The target is a DNase from Methanobacteriaceae.

Target sequence: MIDAHCHLNFPIFDNTRDEIIKNTKPEFKFLIDSGASYESNERSLTLSQSDKNFIKTTMGYHPEYTGKDNKETINKTINQIIDNLDNIQAIGEIGLDFSKERSENELKRQHTVFEKLLTIATEHDMPIVLHVRNAEQHALDIVKKYTEIPNVIFHCFSGTKETAMEAVDYGYYISFATNALFSKKHKKNIKKVPLENMLTETDSPYLSPIKEENNQPLNIRKTIERIERTKNIDFIDIEKQTEQNAKTVYNL

Starting minibinder: GYYYFLILVIEAVDNKNDNDDSDDPELDALQDQYQDLRKYGDPNDPAYDAEAESLIRQILRLLQ

Predicted complex (target, then binder):
């Protein structure tokens, strides 16, 4: 199994991280741990360097921060990403978040930083990992113009099946998190998206499908079981294909 | 707690009758609200469990 997107670098895991990793390793090929800000990018890189064969990293700049940070912080974070391109598997998570009340200035800043990071990904032949909320088709319409980006991942995709299938037609990847267990929309998308374009993730610590605890990478098993029942494809075949997809998209 | 109803929702979504391809904007909106609560909500807030239960019961009603 693989987890294509988690935040084990977050401080909430400081007392449990080592035990989670120890319990995950016997069943997993690797994890992709993801940054979303200057601080979490540093923490994610440090985590990956402590376990290079098992933990891979991405560095990103989440639209929640790009809409609000000052120019100094924006420049510092973009420079951090550029300075670490040889140490990361993708530029991510980056994108657009329209899920809350946001000013026109905040939305304009999200777009400006998003397109700057897409240009950097193009110039440096880097895969990207997208965070998109209430803007999936809009983000796709932007990203599809950047035809030289080698791989595009829609992390925790929450859009329509029509948007998902257009993304697939461009050769892009749709990642399904553990919310597919309690969301009919996400299950419908699982039915439509070809297995060859799928990734599985937890977005840990978020979206736990079981009792009052943080999500963790081992819950990938539950997501694969949902895909198995929805697509009528054997667990082992889903596991192998999603492992291969993650190796392909992250250049591993 | 609301986890009992979450289990029932997980079972209802797992229904093998996948021929219903119709849009359900009311269900989608409730599921988006539930996802946002689980991602951005504070589980130590006294109102958290009541809000989570309200959303998941409404979701369950629409799945039945």
């Amino acid at each position: 199994m693989i987890d294509a997107h988690c935040h084990l670098n977050f401080p909430i895991f400081d007392n449990t991280r080592d035990e989670i990793i120890k319990n995950t390793k016997p069943e997993f090929k690797f994890l992709i741990d993801s940054g979303a800000s200057y601080e979490s990018n540093e923490r994610s890189l440090t985590l990956s360097q402590s376990d290079k064969n098992f933990i891979k990293t991405t560095m990103g700049y989440h639209p929640e921060y790009t809409g609000k940070d000052n120019k100094e912080t924006i420049n510092k974070t973009i420079n951090q990403i550029i300075d670490n391109l040889d140490n990361i598997q993708a530029i991510g998570e980056i994108g657009l978040d329209f899920s809350k009340e946001r000013s026109e200035n905040e939305l304009k800043r999200q777009h400006t930083v998003f397109e700057k990071l897409l240009t950097i990904a193009t110039e440096h032949d880097m895969p990207i990992v997208l965070h998109v909320r209430n803007a999936e088709q809009h983000a796709l319409d932007i990203v599809k113009k950047y035809t030289e980006i080698p791989n595009v991942i829609f992390h925790c995709f929450s859009g329509t099946k029509e948007t998902a299938m257009e993304a697939v037609d461009y050769g892009y990847y749709i990642s399904f998190a553990t919310n597919a267990l309690f969301s009919k929309k996400h299950k419908k998308n699982i039915k439509k998206v070809p297995l060859e374009n799928m990734l599985t993730e937890t977005d840990s610590p978020y979206l736990s499908p079981i009792k009052e605890e943080n999500n963790q990478p081992l819950n990938i098993r539950k997501t694969i079981e949902r895909i198995e029942r929805t697509k009528n494809i054997d667990f082992i075949d889903i596991e192998k294909q999603t492992e291969q997809n993650a190796k392909t998209v992250y250049n591993l | 707690g609301y986890y009992y109803f979450l289990i029932l929702v997980i079972e209802a979504v797992d229904n093998k009758n996948d021929n219903d391809d119709s849009d359900d904007p009311e269900l989608d909106a409730l599921q988006d609200q539930y996802q946002d609560l689980r991602k951005y909500g504070d589980p130590n807030d006294p109102a958290y469990d009541a809000e989570a239960e309200s959303l998941i019961r409404q979701i369950l009603r629409l799945l039945q």

Every structure and outcome here is a computed prediction, and none is a laboratory measurement.

Problem: What happens when the binder changes D to P at position 14 and Q to H at position 31?

Solution: The design ranks far worse than the starting baseline and cannot be placed reliably. D14, in helix 1, forms salt bridges with target R226 and R229, while Q31, in helix 2, hydrogen-bonds to the target backbone at F182 and K184. Proline may distort its helix, and histidine may not reproduce glutamine's bonds.

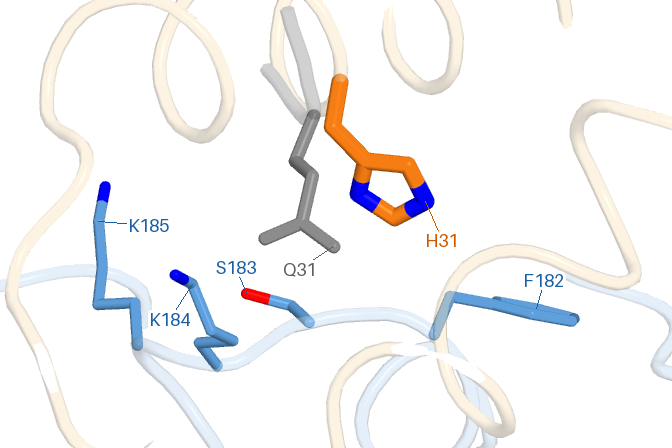
Q to H at position 31 near target F182 and K184, with the old side chain gray, the new orange and target residues blue. Throughout, dashed lines are the polar contacts of just the one model drawn; a bond that most other predictions lack is treated as absent in the text.

Problem: What about D to W at position 14 with K to N at position 16?

Solution: This is a large predicted loss, with no dependable model of the complex. Binder loop residue K16 only grazes target K187, so suspicion falls on the bulky tryptophan replacing an acid beside the target's arginines.

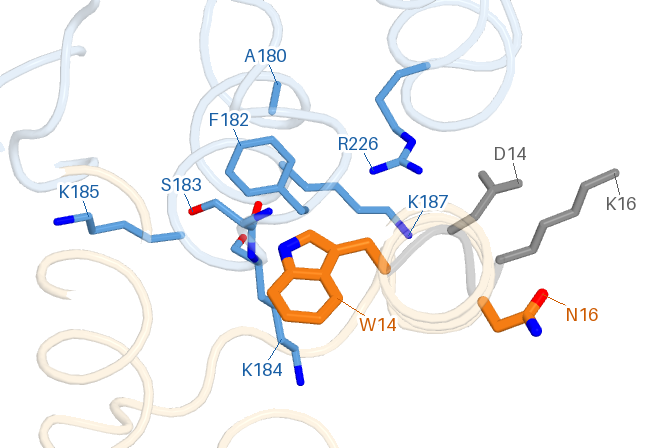
D to W at position 14 and K to N at position 16, overlaid on the baseline pose near target K187 and R226.

Problem: How does D to A at position 14 fare with K to D at position 16?

Solution: It ranks about level, and the baseline stays. A14 gives up the arginine salt bridges but makes a backbone hydrogen bond with target K187. Binder D16 now pairs with target K184, and binder N15 bonds to target R229, which may compensate.

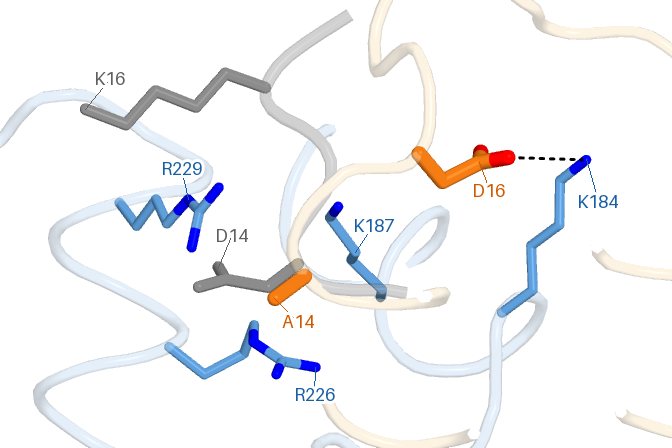
D to A at position 14 and K to D at position 16, with target K184, K187, R226 and R229.

Problem: What follows from Q to W at position 31 and K to V at position 39?

Solution: The design scores far below the baseline, and its placement is uncertain. Tryptophan may fit poorly in Q31's spot against the target backbone, and valine cannot keep K39's salt bridge from helix 2 to target D203.

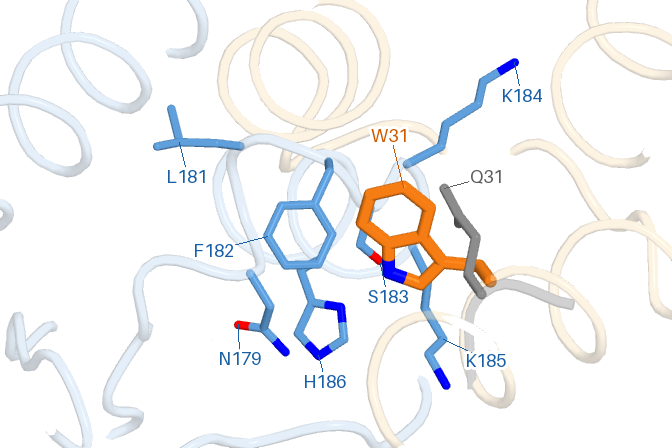
Q to W at position 31, overlaid on the baseline pose near target F182, S183 and K184.

Problem: What about D to E at position 21 and D to Y at position 49?

Solution: The design comes out behind. In the binder's loop, D21 pairs with target K161 and K192, whereas the longer E21 keeps only K192, suggesting that length matters alongside charge. In helix 3, Y49 gains contact with target E212, while L63 leaves target K184.

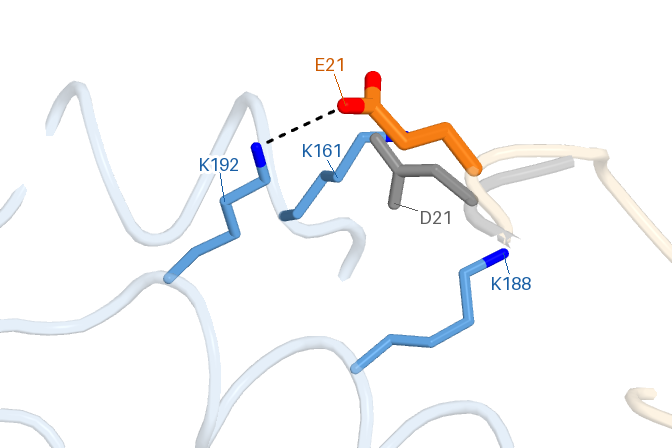
D to E at position 21, with target K161, K188 and K192.

Problem: What comes of D to E at position 14 and A to E at position 47?

Solution: The pair is predicted to be very damaging, leaving the binder's placement unresolved. E14 keeps its charge, and A47 in helix 3 has no regular target contact, so the contacts do not explain this.

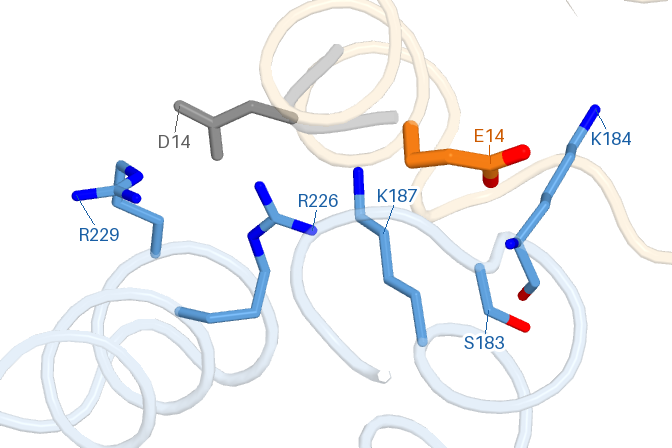
D to E at position 14, overlaid on the baseline pose near target R226 and R229.

Problem: How do Y to W at position 3 and I to Y at position 7 fare?

Solution: The design ranks better and becomes the baseline. In helix 1, Y3 rests against target K211, and the broader W3 also covers I210. Y7 hydrogen-bonds to the target backbone at K211, whereas I7 has no lasting contact. Either substitution could supply the gain.

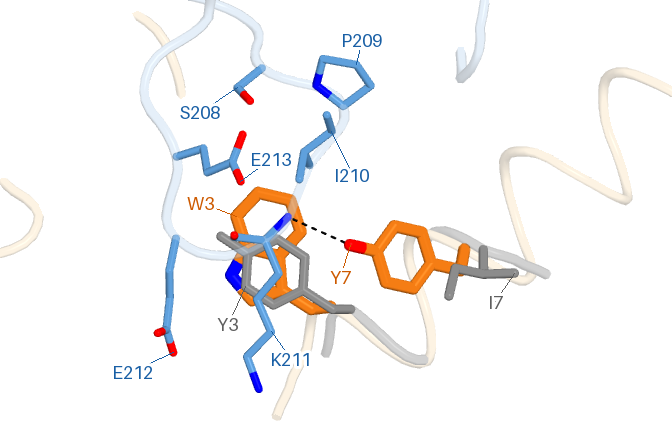
Y to W at position 3 and I to Y at position 7, with target I210 and K211.

Problem: What about D to Q at position 21 with Q to H at position 31?

Solution: It ranks far worse, and the modelled complex is unreliable. Neutral Q21 cannot form D21's salt bridges to target K161 and K192, and histidine again replaces the glutamine that holds the target backbone. Both may contribute.

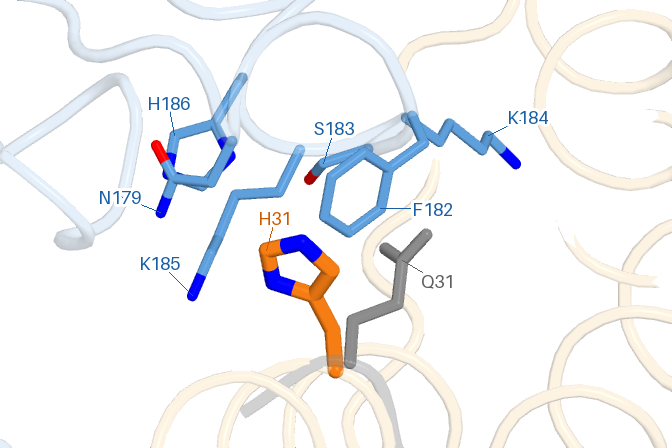
Q to H at position 31, with target F182, S183 and K184.

Problem: What follows from K to E at both positions 16 and 39?

Solution: This is a predicted gain, and both substitutions join the baseline. E16 turns a like-charge encounter with target K184 into a salt bridge. E39 trades lysine's bridge to target D203 for one to R133 and adds contact with L207, though it sits near the acidic D203. The new attractions apparently outweigh that repulsion.

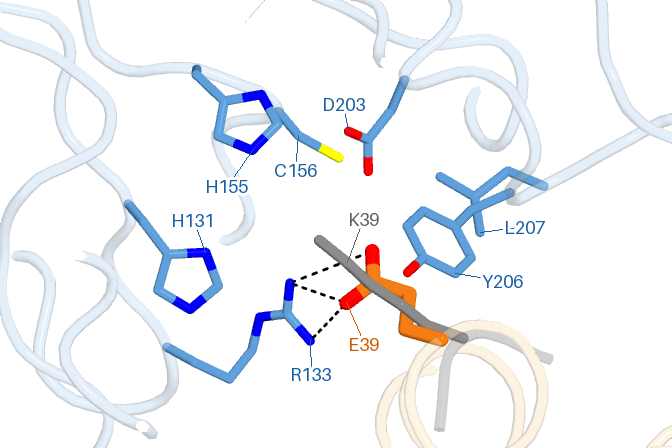
K to E at position 39, with target R133, D203, Y206 and L207.

Problem: How does I to R at position 10 fare with D to A at position 14?

Solution: It scores below the baseline. I10 lies against hydrophobic target L181 and F182, whereas R10 loses L181 and brings positive charge near target R226. A14 drops both arginine salt bridges. Alanine's earlier tolerance points toward R10, although the accompanying residues differ.

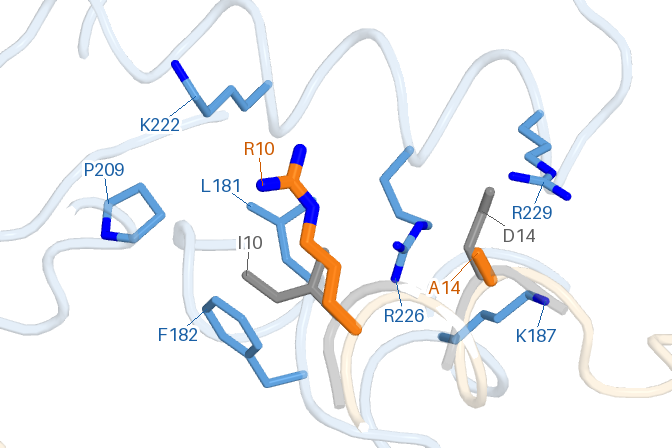
I to R at position 10 and D to A at position 14, with target L181, F182, R226 and R229.

Problem: What about V to W at position 9 and Q to F at position 35?

Solution: The design comes out far behind in the prediction. Both new rings touch target F182, but F35 forfeits Q35's hydrogen bonds to target S158 and N179. Binder V13 leaves F182, and binder I10 and D14 lose backbone hydrogen bonds, suggesting that crowding shifts helix 1.

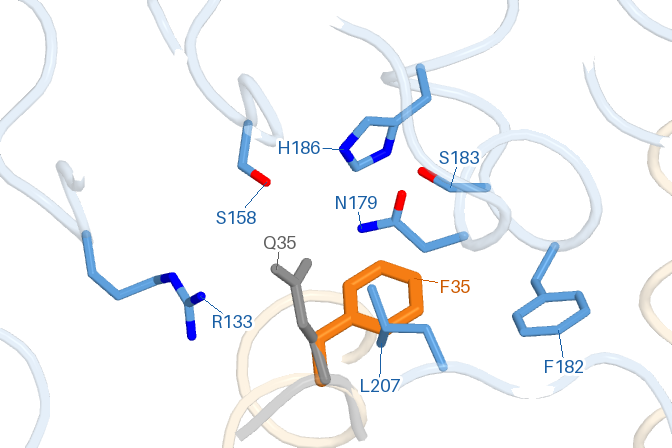
Q to F at position 35, with target S158, N179, F182 and H186.

Problem: What comes of L to Y at position 6 and D to N at position 18?

Solution: The pair is predicted to be advantageous and enters the baseline. Y6 keeps leucine's contact with target F182 and extends to P209. In the loop, N18 exchanges a salt bridge with target K187 for a hydrogen bond and also bonds to the target backbone at R229 and T230. Either set of additions could be responsible.

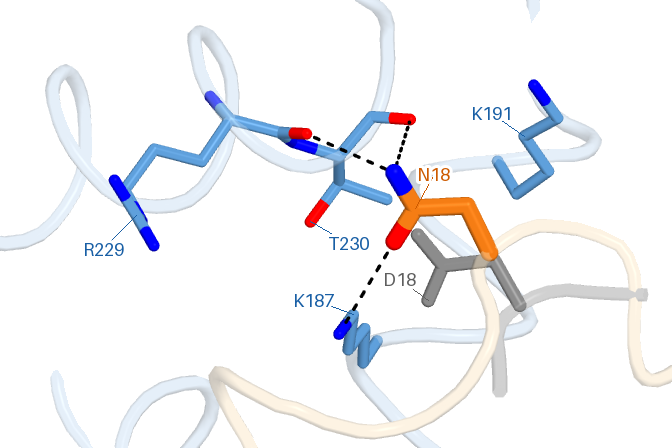
D to N at position 18, with target K187, R229 and T230.

Problem: How do V to I at position 13 and Q to G at position 31 fare?

Solution: The design ranks worse. I13 retains valine's contacts and adds target R226, but G31 loses both hydrogen bonds to the target backbone. That loss is the likelier cause, and glycine may also loosen helix 2.

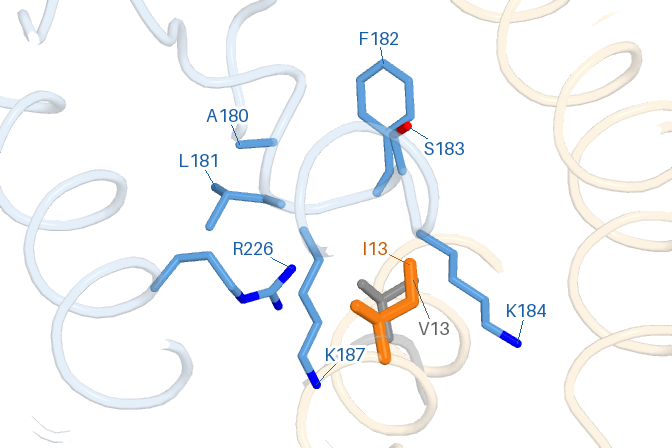
V to I at position 13, with target F182, K187 and R226.

Problem: What about E to R at position 16 and Q to M at position 35?

Solution: The result is a predicted loss. R16 replaces the salt bridge to target K184 with neighbouring positive charges. M35 leans on target R133 but lacks glutamine's bonds to S158 and N179. Both changes plausibly cost something.

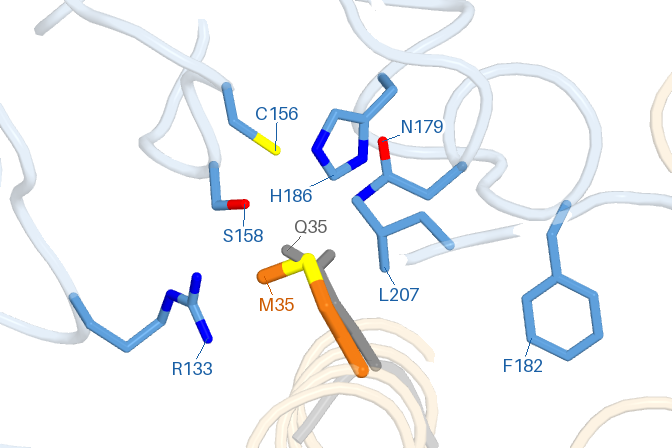
Q to M at position 35, with target R133, S158 and N179.

Problem: What follows from G to S at position 1 and R to M at position 38?

Solution: The pair is predicted to be tolerated, ranking about level, so the baseline stays. The terminal S1 just brushes target K211. M38, in helix 2, gives up arginine's contact with target L207 and its bond to the S208 backbone, which suggests that these are dispensable.

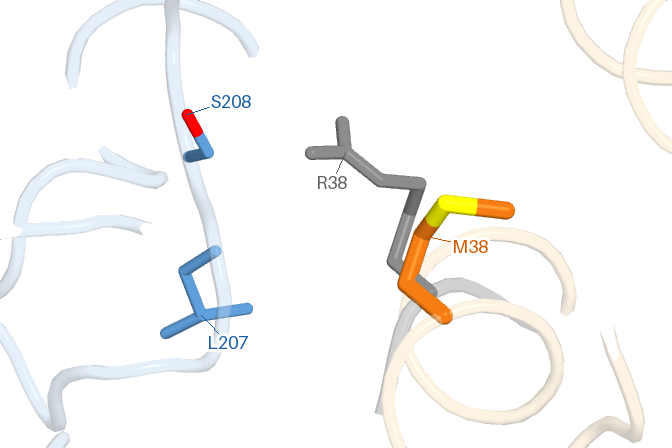
R to M at position 38, with target L207 and S208.

Problem: How does E to H at position 16 fare with Y to W at position 40?

Solution: It scores below the baseline. H16 stays against target K184 without the salt bridge. In helix 2, W40 touches target E64 and K100 but loses Y40's hydrogen bonds to target D97 and H131. Packing seems a poor replacement for these polar links.

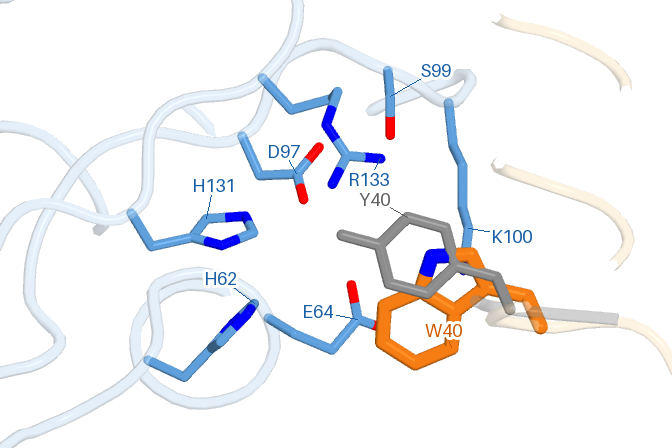
Y to W at position 40, with target E64, D97, K100 and H131.

Problem: What about D to E at position 20 and Y to H at position 40?

Solution: This design comes out behind. Loop residue E20 loses aspartate's salt bridge to target K184. H40 still touches target K100 but, like tryptophan, misses D97 and H131, consistent with a role for tyrosine's hydroxyl.

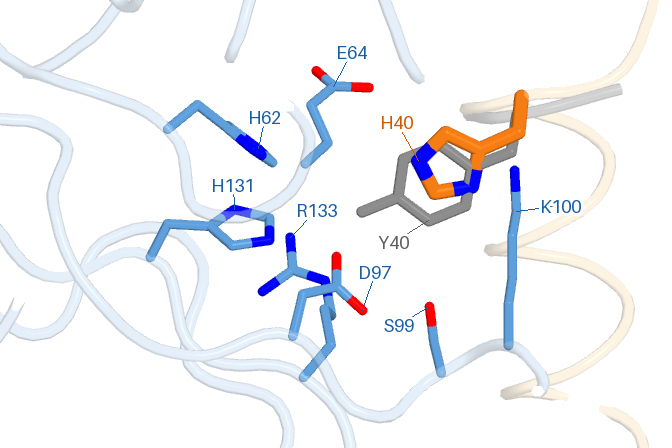
Y to H at position 40, with target D97, K100 and H131.

Problem: What comes of V to R at position 9 and Q to R at position 31?

Solution: It is a large predicted loss, with no trustworthy arrangement of the two chains. V9 sits against target F182, and Q31 bonds to the backbone there. Long, positive arginines probably suit neither that hydrophobic ring nor the lysines around it.

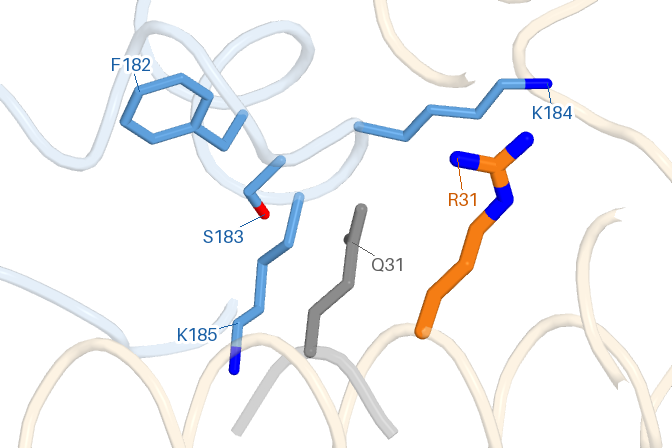
Q to R at position 31, with target F182, K184 and K185.

The best design ranks far better than the start. It carries Y to W at position 3, L to Y at position 6, I to Y at position 7, K to E at positions 16 and 39, and D to N at position 18.

Final sequence: GYWYFYYLVIEAVDNENNNDDSDDPELDALQDQYQDLREYGDPNDPAYDAEAESLIRQILRLLQ

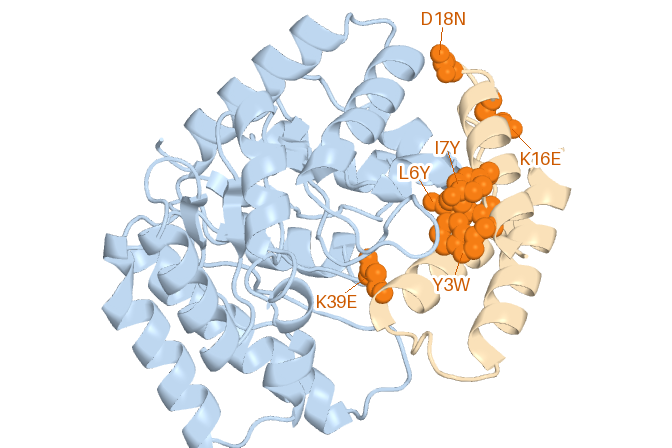
The final complex, with the target pale blue, the binder pale orange and the side chains that differ from the start as orange spheres.

Because substitutions come in pairs, preferences at single positions are inferred. In binder helix 1, the predictions favor aromatics at positions 3, 6 and 7 along target P209 to K211, and modest hydrophobic side chains at 9, 10 and 13 around target F182. Facing the target's lysines and arginines, they favor aspartate at binder positions 14, 20 and 21, glutamate at 16 and asparagine at 18. In helix 2, they favor hydrogen-bonding glutamines at 31 and 35, tyrosine at 40, and glutamate at 39 beside target R133.

The predictions disfavor every tested design that replaces binder Q31. They also argue against positive charge near target K184 or R226, large rings at binder positions 9, 14 and 35, proline within helix 1, and lengthening the aspartates at 14, 20 and 21 to glutamate.